A phenylalanine with a proline and a leucine close by in the same loop marks the binding site examined on large ribosomal subunit protein bL25 from Corynebacterium. The binder was a 63-residue, three-helix miniprotein. All structures and binding changes came from computational prediction, not laboratory measurement.

Target sequence: MATKAIDIKASARTEFGKGAARRARRDGLIPLVVYSKHLEAPVHATVDRIEFTAIVRNHGVNAIVNVNVDGEEHLTMIKHVDQNPLSFDIDHIDLYAISRGEKVEVEVPISYTGEPAPGTLVYQDADTLLLLADVLSIPEEIEIDIEGLEVGTQILAKDVAMPGNCSLAADEDVLVLSVVYPETEDVEPGEAENEDPEDVPTVDEDDADSDEDSDSEDKE

Starting binder: SMYVWYFFTLRRHVRRNAKNKRALEEAYDVARRLKREYGPESRKFYLQMRNLERKIEYLLARQ

Co-folded model of the target and the binder:
């Protein structure tokens, strides 16, 4: 198998509540929960913070993890990572027990590559797309090639090429990104404030010539 | 990879806090630091952070 579950050890929790979770985090542990269709109650455990953080760094927020809680193995997918958005410190983890060969709905991050047509901007409306994927073939991200796209282009969820064997689970008409002109953004307020707008990046309207620039640097 | 994780986390945070000046200033500092630390390793990540910095500057100007 090319895709692998990452193995990690965890210890069942015996103390709960805000104080117990805080103490666990102070001890370098992260509280986690394993939800399972086969059990009436979820499994609560803790895992080493450095070790789990490495899994997320290397394999993403939808990684497949084989967690061993005091000798009991659970094949899981990371369902949610509760983290500080500025420091990225992970505070809590939700794991969903899965079976090999199962399909799951997963939010996959979207990014784009390339440059749109000159003089235009990309306005990205959706951060992720909900996909239906095989648990062993979950992509880490979806990349959209936007090279050369002209103003007025809109890419909807249905227009995005699905990676691997994934299918779209989100609404087909979700707007993912669009290409617009900068002048169609809120220009007026900025102009009103900029009585002295030396830092406005628009400039340089005619400066290009004043540089003749180049000569002085260029003396080889 | 960590570049995917860091970028999407920070981008989402900026979107959720588009009207919160303090949160935007903090996110801006993080974006600048990540760009300096990891930009040399990945051109894609460098551009993602630079574009995020520009978006934050735009949002701050609207406060």
């Amino acid at each position: 198998m090319a895709t692998k579950a990452i193995d990690i050890k965890a210890s069942a929790r015996t103390e709960f509540g805000k104080g117990a979770a805080r103490r666990a985090r102070r001890d370098g542990l992260i509280p986690l929960v394993v939800y399972s269709k086969h059990l009436e109650a979820p499994v609560h455990a803790t895992v080493d913070r450095i070790e789990f953080t490495a899994i997320v760094r290397n394999h993403g927020v939808n990684a497949i993890v084989n967690v061993n809680v005091d000798g009991e193995e659970h094949l899981t997918m990371i369902k949610h990572v509760d983290q500080n958005p500025l420091s990225f410190d992970i505070d809590h983890i939700d794991l969903y027990a899965i079976s090999r060969g199962e399909k799951v709905e997963v939010e996959v991050p979207i990014s784009y590559t390339g440059e749109p047509a000159p003089g235009t901007l990309v306005y990205q409306d959706a951060d992720t797309l909900l996909l239906l994927a095989d648990v062993l073939s979950i992509p880490e991200e979806i990349e959209i090639d936007i090279e050369g796209l002209e103003v007025g282009t809109q890419i909807l969820a249905k227009d995005v090429a699905m990676p691997g064997n994934c299918s779209l689970a989100a609404d087909e008409d979700v707007l993912v990104l669009s290409v617009v002109y900068p002048e169609t953004e809120d220009v007026e307020p900025g102009e009103a404030e900029n009585e002295d707008p030396e830092d406005v990046p628009t400039v340089d309207e005619d400066d290009a010539d004043s540089d003749e620039d180049s000569d002085s640097e260029d003396k080889e | 990879s960590m570049y995917v994780w860091y970028f999407f986390t920070l981008r989402r945070h900026v979107r959720r806090n588009a009207k919160n000046k303090r949160a935007l200033e903090e996110a801006y500092d993080v974006a600048r630091r990540l760009k300096r630390e990891y930009g040399p390793e990945s051109r894609k990540f460098y551009l993602q952070m630079r574009n995020l910095e520009r978006k934050i500057e735009y949002l701050l100007a609207r406060q």

Initially, binder helix 1 ran from this loop (target Pro85, Leu86 and Phe88) to the acidic target residue Asp127. Helix 2 also met the loop, while helix 3 made a few polar contacts. Each mutant was built on and compared with the reference, the best design up to that point.

## Mutant 1

Arg11Val+Glu26Val+Arg62Lys gave a far worse predicted binder. In helix 1, Arg11 had formed a salt bridge with target Asp127 and hydrogen bonds to Ile110, Gln124 and Asp127. Valine, short and nonpolar, only rested against Asp127. Val26 still met target Leu86, and Lys62 made no lasting contact. The lost polar bonds may have mattered, but no mutation was isolated.

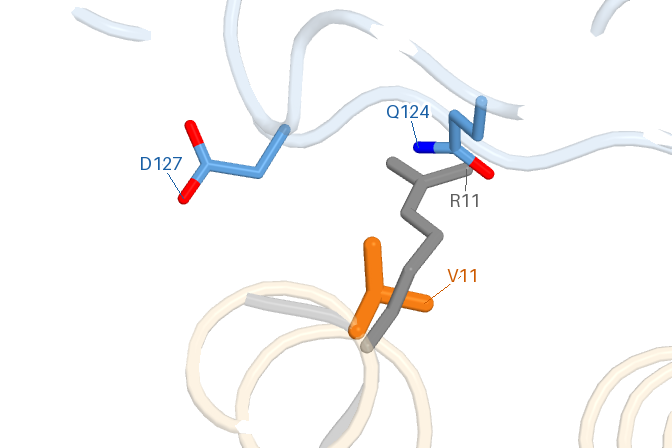
Arg11Val near target Gln124 and Asp127, with the old binder overlaid on the new pose (old side chain gray, new orange, target residues blue). Dashes in these pictures mark polar contacts in a single prediction; the text follows the consensus of the predictions, so the two can differ.

## Mutant 2

With Trp5Tyr+Ala27Gly, the complex was predicted to form far less readily, and the binder could not be placed reliably. Trp5 had nestled among target Thr53, Val56, Arg57, Phe88 and Ile90 and hydrogen-bonded to Gln83. A smaller ring might underfill that pocket, while glycine could destabilize helix 2.

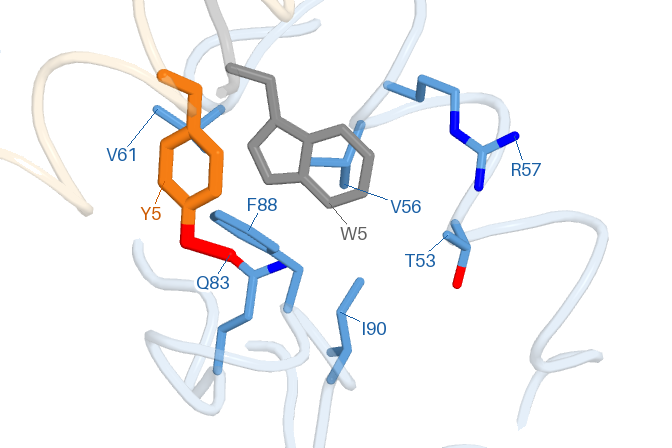
Trp5Tyr among target Thr53, Val56, Arg57, Val61, Gln83, Phe88 and Ile90.

## Mutant 3

Judged against the reference, the modelled hold of Met2Arg+Phe8Gln+Glu53Ile was neither firmer nor looser. Arg2 kept the backbone hydrogen bond to target Arg57 despite their like charges. Gln8 gave up the ring's contact with target Pro109 and just grazed Asp127, suggesting that an aromatic residue was dispensable here. Position 53 stayed off the interface, and the reference was retained.

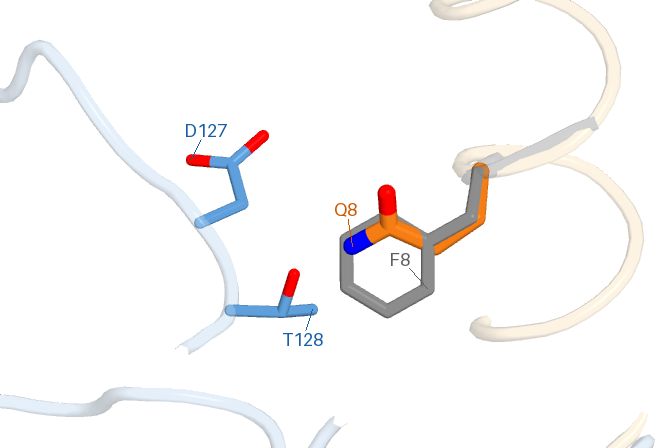
Phe8Gln near target Asp127 and Thr128, with the old binder overlaid on the new pose.

## Mutant 4

By the model's reckoning, Tyr6Glu+Leu10Asn+Arg15Tyr was a much weaker binder, and its position was uncertain. In helix 1, Tyr6 had lain against target Phe88, Leu10 had brushed Pro85 and Leu86, and Arg15 had paired with Asp127. Polar groups facing the hydrophobic loop and the loss of a positive charge were both plausible causes.

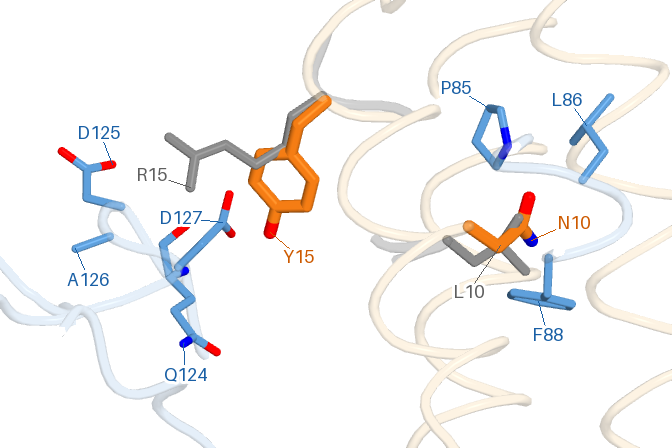
Arg15Tyr and Leu10Asn overlaid on the earlier pose, near target Pro85, Leu86, Phe88 and Asp127.

## Mutant 5

Ser1Asp+Phe8Ser+Leu10Thr greatly diminished predicted binding. Asp1 added a backbone hydrogen bond to target Asn58 but brought a negative charge near Glu140. Ser8 lost touch with the target, and Thr10 only skimmed target Phe88. As the binder shifted, its Arg11 lost hydrogen bonds and its Trp5 left target Ile90, suggesting a poorer fit along helix 1.

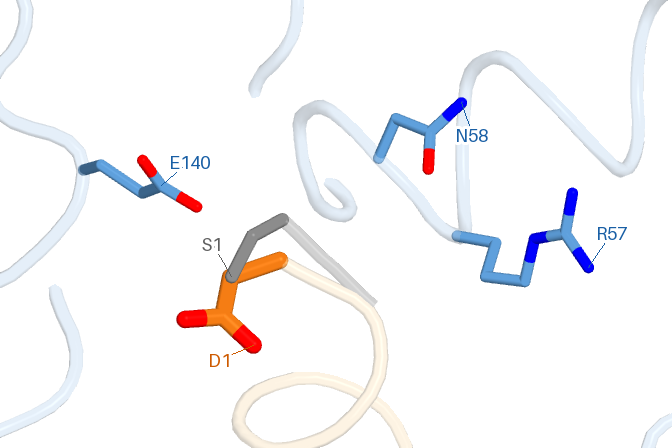
Ser1Asp beside target Arg57, Asn58 and Glu140.

## Mutant 6

For Ala27Val+Glu57Arg, the predicted binding call was an improvement, and this mutant became the reference. In helix 2, the larger Val27 settled against target Leu86, which alanine had scarcely reached, and binder Leu10 gained contact with target Phe88. Binder Arg57, in helix 3, had no steady partner, although the charge reversal may have suited this acidic target.

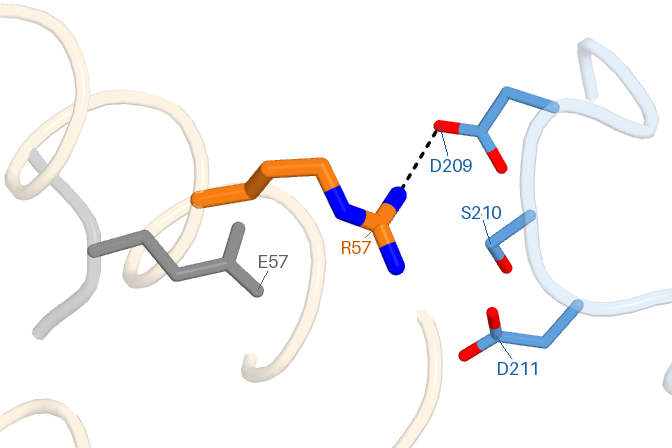
Glu57Arg with target Asp209, Ser210 and Asp211.

## Mutant 7

Phe8Asn+Arg11Leu+Gln48Met gave a better predicted binder and was carried forward as the reference. Asn8 kept contact with target Pro109 and hydrogen-bonded to the Asp127 backbone. Leu11 rested on target Gln124 and Asp127, while binder Arg12 took over the salt bridge, which may explain why losing Arg11 was tolerated here, unlike in mutant 1. In helix 3, Met48 lay against target Ser111 and Tyr112, where glutamine had barely reached Ser111. Binder Phe7 also gained contact with target Tyr112.

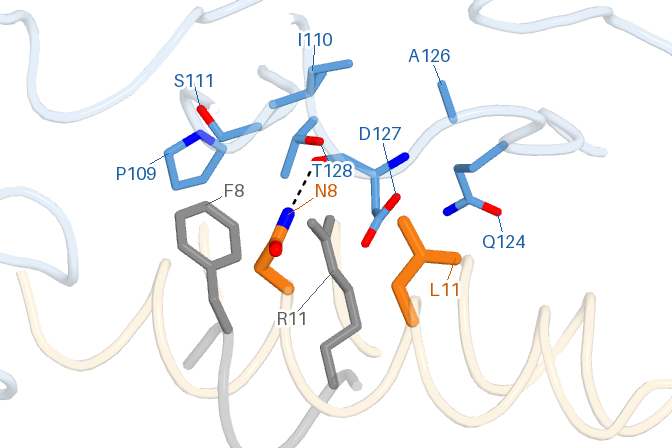
Phe8Asn and Arg11Leu near target Pro109, Ile110, Gln124 and Asp127.

## Mutant 8

With Arg32Glu+Lys55Ile, the complex was expected to form about as readily, so the reference stood. Position 32 lay away from the target. In helix 3, Ile55 preserved the contact with target Tyr123 but could not make the lysine's hydrogen bond to the Gln124 backbone. A new bond from binder Asn51 to target Tyr112 may have compensated.

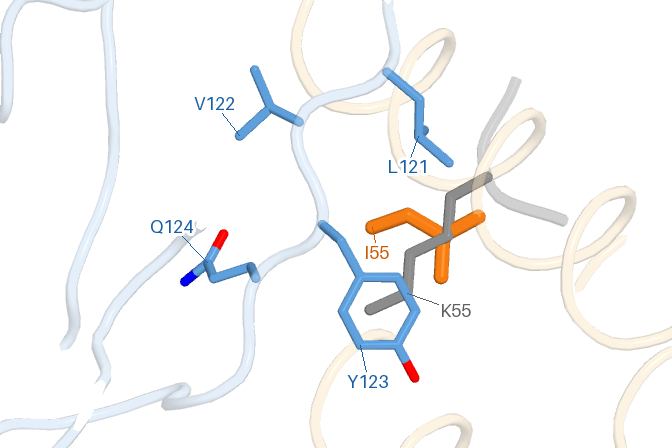
Lys55Ile beside target Leu121, Val122, Tyr123 and Gln124.

## Mutant 9

The computed hold of Asn8Glu+Lys55Met+Arg57Glu was far looser than that of the reference, and no trustworthy binding geometry emerged. Binder Asn8 had bonded to target Asp127, and binder Arg57 had by now formed a salt bridge with target Glu185. Glutamates at these positions would face like charges. Met55 seemed a less likely cause, since isoleucine had been tolerated there.

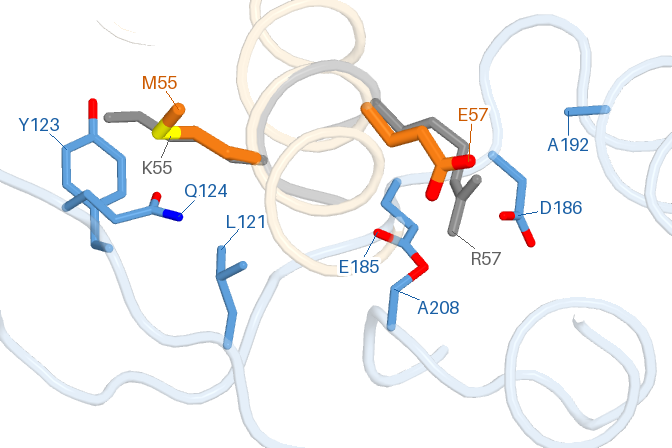
Arg57Glu and Lys55Met overlaid on the earlier pose, near target Tyr123, Gln124 and Glu185.

## Mutant 10

By the model's reckoning, Asn8Leu+Arg15Leu+Ala61Val bound much more weakly. Leu8 lost the hydrogen bond to target Asp127. Leu15 still touched target Asp125 and Ala126 but formed neither the arginine's backbone hydrogen bond nor its salt bridge with Asp127. Val61 made no lasting contact. Nonpolar side chains probably left this acidic loop short of partners, and binder Trp5 also lost contacts as the pose moved.

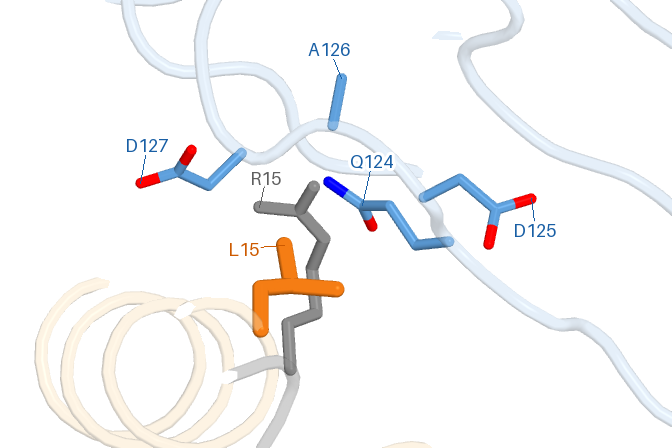
Arg15Leu beside target Gln124, Asp125, Ala126 and Asp127.

## Mutant 11

Asn8Arg+Arg54Glu diminished predicted binding. Arg8 reached target Val61 and Thr128 but lost the backbone hydrogen bond to Asp127 and formed no salt bridge with it. In helix 3, Glu54 met target Leu121, whereas the arginine had touched Thr202. Binder Thr9 lost its bond to target Gln83, so the long Arg8 may have displaced helix 1, although the added negative charge could also have contributed.

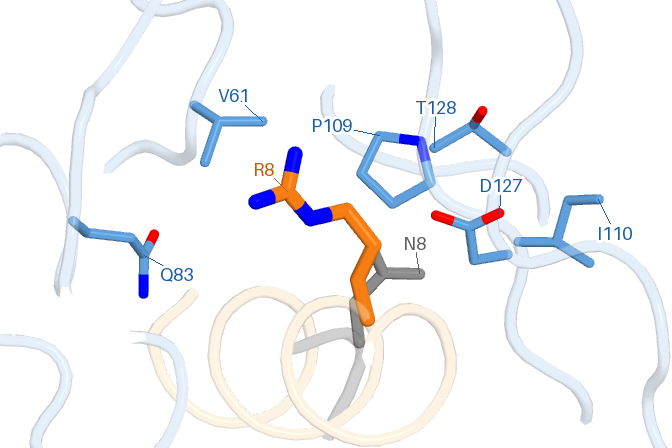
Asn8Arg among target Val61, Pro109, Asp127 and Thr128.

## Mutant 12

For Phe7Asn+Arg50Asn+Arg57Gln, the model called binding weakened relative to the reference. Asn7 lost the ring's contact with target Tyr112. The neutral replacements in helix 3 gave up salt bridges with target Glu115 and Glu185 and found no new partners. Both aromatic contact and charge pairing may therefore have been useful.

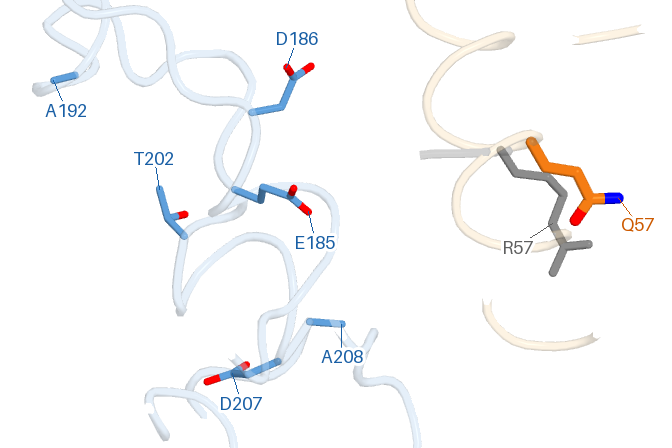
Arg57Gln near target Glu185, Asp186 and Thr202.

## Mutant 13

His13Phe+Arg62Trp gave a worse predicted binder. Phe13, in helix 1, kept contact with target Pro85 and added Leu86. Near the end of helix 3, Trp62 leaned on target Glu185 but forfeited the arginine's salt bridge with Glu183. The added hydrophobic contact apparently did not offset that loss and the accompanying shift in pose.

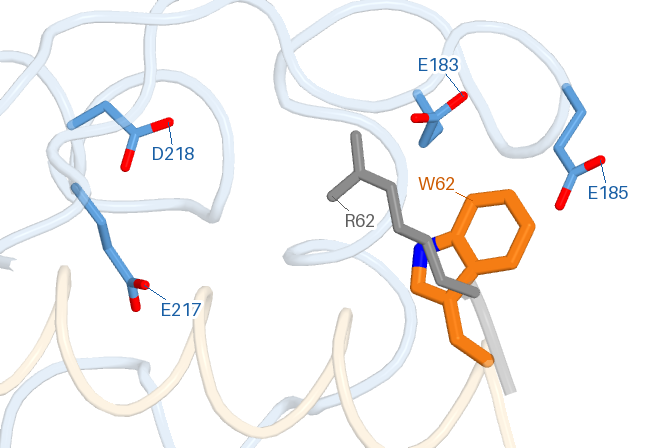
Arg62Trp near target Glu183 and Glu185.

## Mutant 14

With Tyr6Arg+Glu26Leu, the complex was predicted to form far less readily. Arg6 and Leu26 still touched target Phe88 and Leu86, respectively, so their own contacts did not explain the decline. However, binder Met2 and Trp5 both pulled away from target Arg57, possibly because the new arginine repelled it.

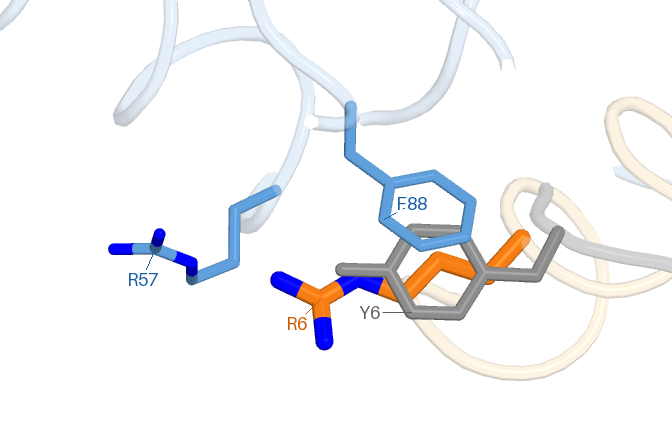
Tyr6Arg beside target Arg57 and Phe88.

## Mutant 15

Judged against the reference, the predicted hold of Leu10Phe+Arg36Met+Tyr58Glu was far looser, with no dependable placement of the binder. Leu10 had met target Phe88, and Tyr58, in helix 3, had lain against target Leu121, Tyr123 and Pro182. Glutamate would suit that hydrophobic patch poorly, and phenylalanine might crowd the loop. Position 36 had been outside the interface.

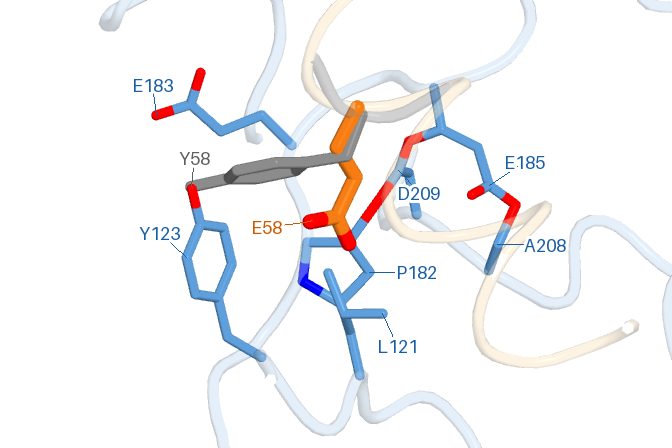
Tyr58Glu overlaid on the earlier pose, near target Leu121, Tyr123 and Pro182.

## Final design and target preferences

The best design overall was mutant 7, which carried Phe8Asn+Arg11Leu+Ala27Val+Gln48Met+Glu57Arg. It was predicted to bind better than the starting design, with a confidently modelled interface.

Final binder: SMYVWYFNTLLRHVRRNAKNKRALEEVYDVARRLKREYGPESRKFYLMMRNLERKIRYLLARQ

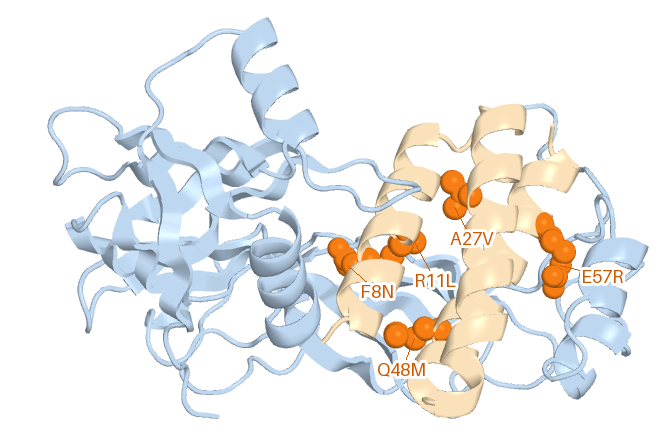
The final complex, with the target pale blue, the binder pale orange and side chains that differ from the start as orange spheres.

Because mutations were always combined, preferences at single positions remained inferences. The predictions favored a large aromatic residue, binder Trp5, in the pocket around target Val56, Gln83 and Ile90, with binder Tyr6, Leu10 and Val27 covering target Phe88 and Leu86. Hydrophobic side chains also suited target Tyr112 (binder Phe7 and Met48) and the patch around target Tyr123 (binder Tyr58).

At target Asp127, the predictions favored a compact hydrogen-bond donor, binder Asn8, together with binder Arg12 and Arg15, an arrangement that accommodated Leu11. In helix 3, they favored arginines at 50, 57 and 62, opposite target Glu115, Glu185 and Glu183. They disfavored acidic residues facing the target's carboxylates, charged residues in place of binder Tyr6 or Tyr58, and removal of a salt bridge without a replacement. Every mutant that replaced binder Leu10, or made binder Glu26 hydrophobic, also fared much worse in the predictions.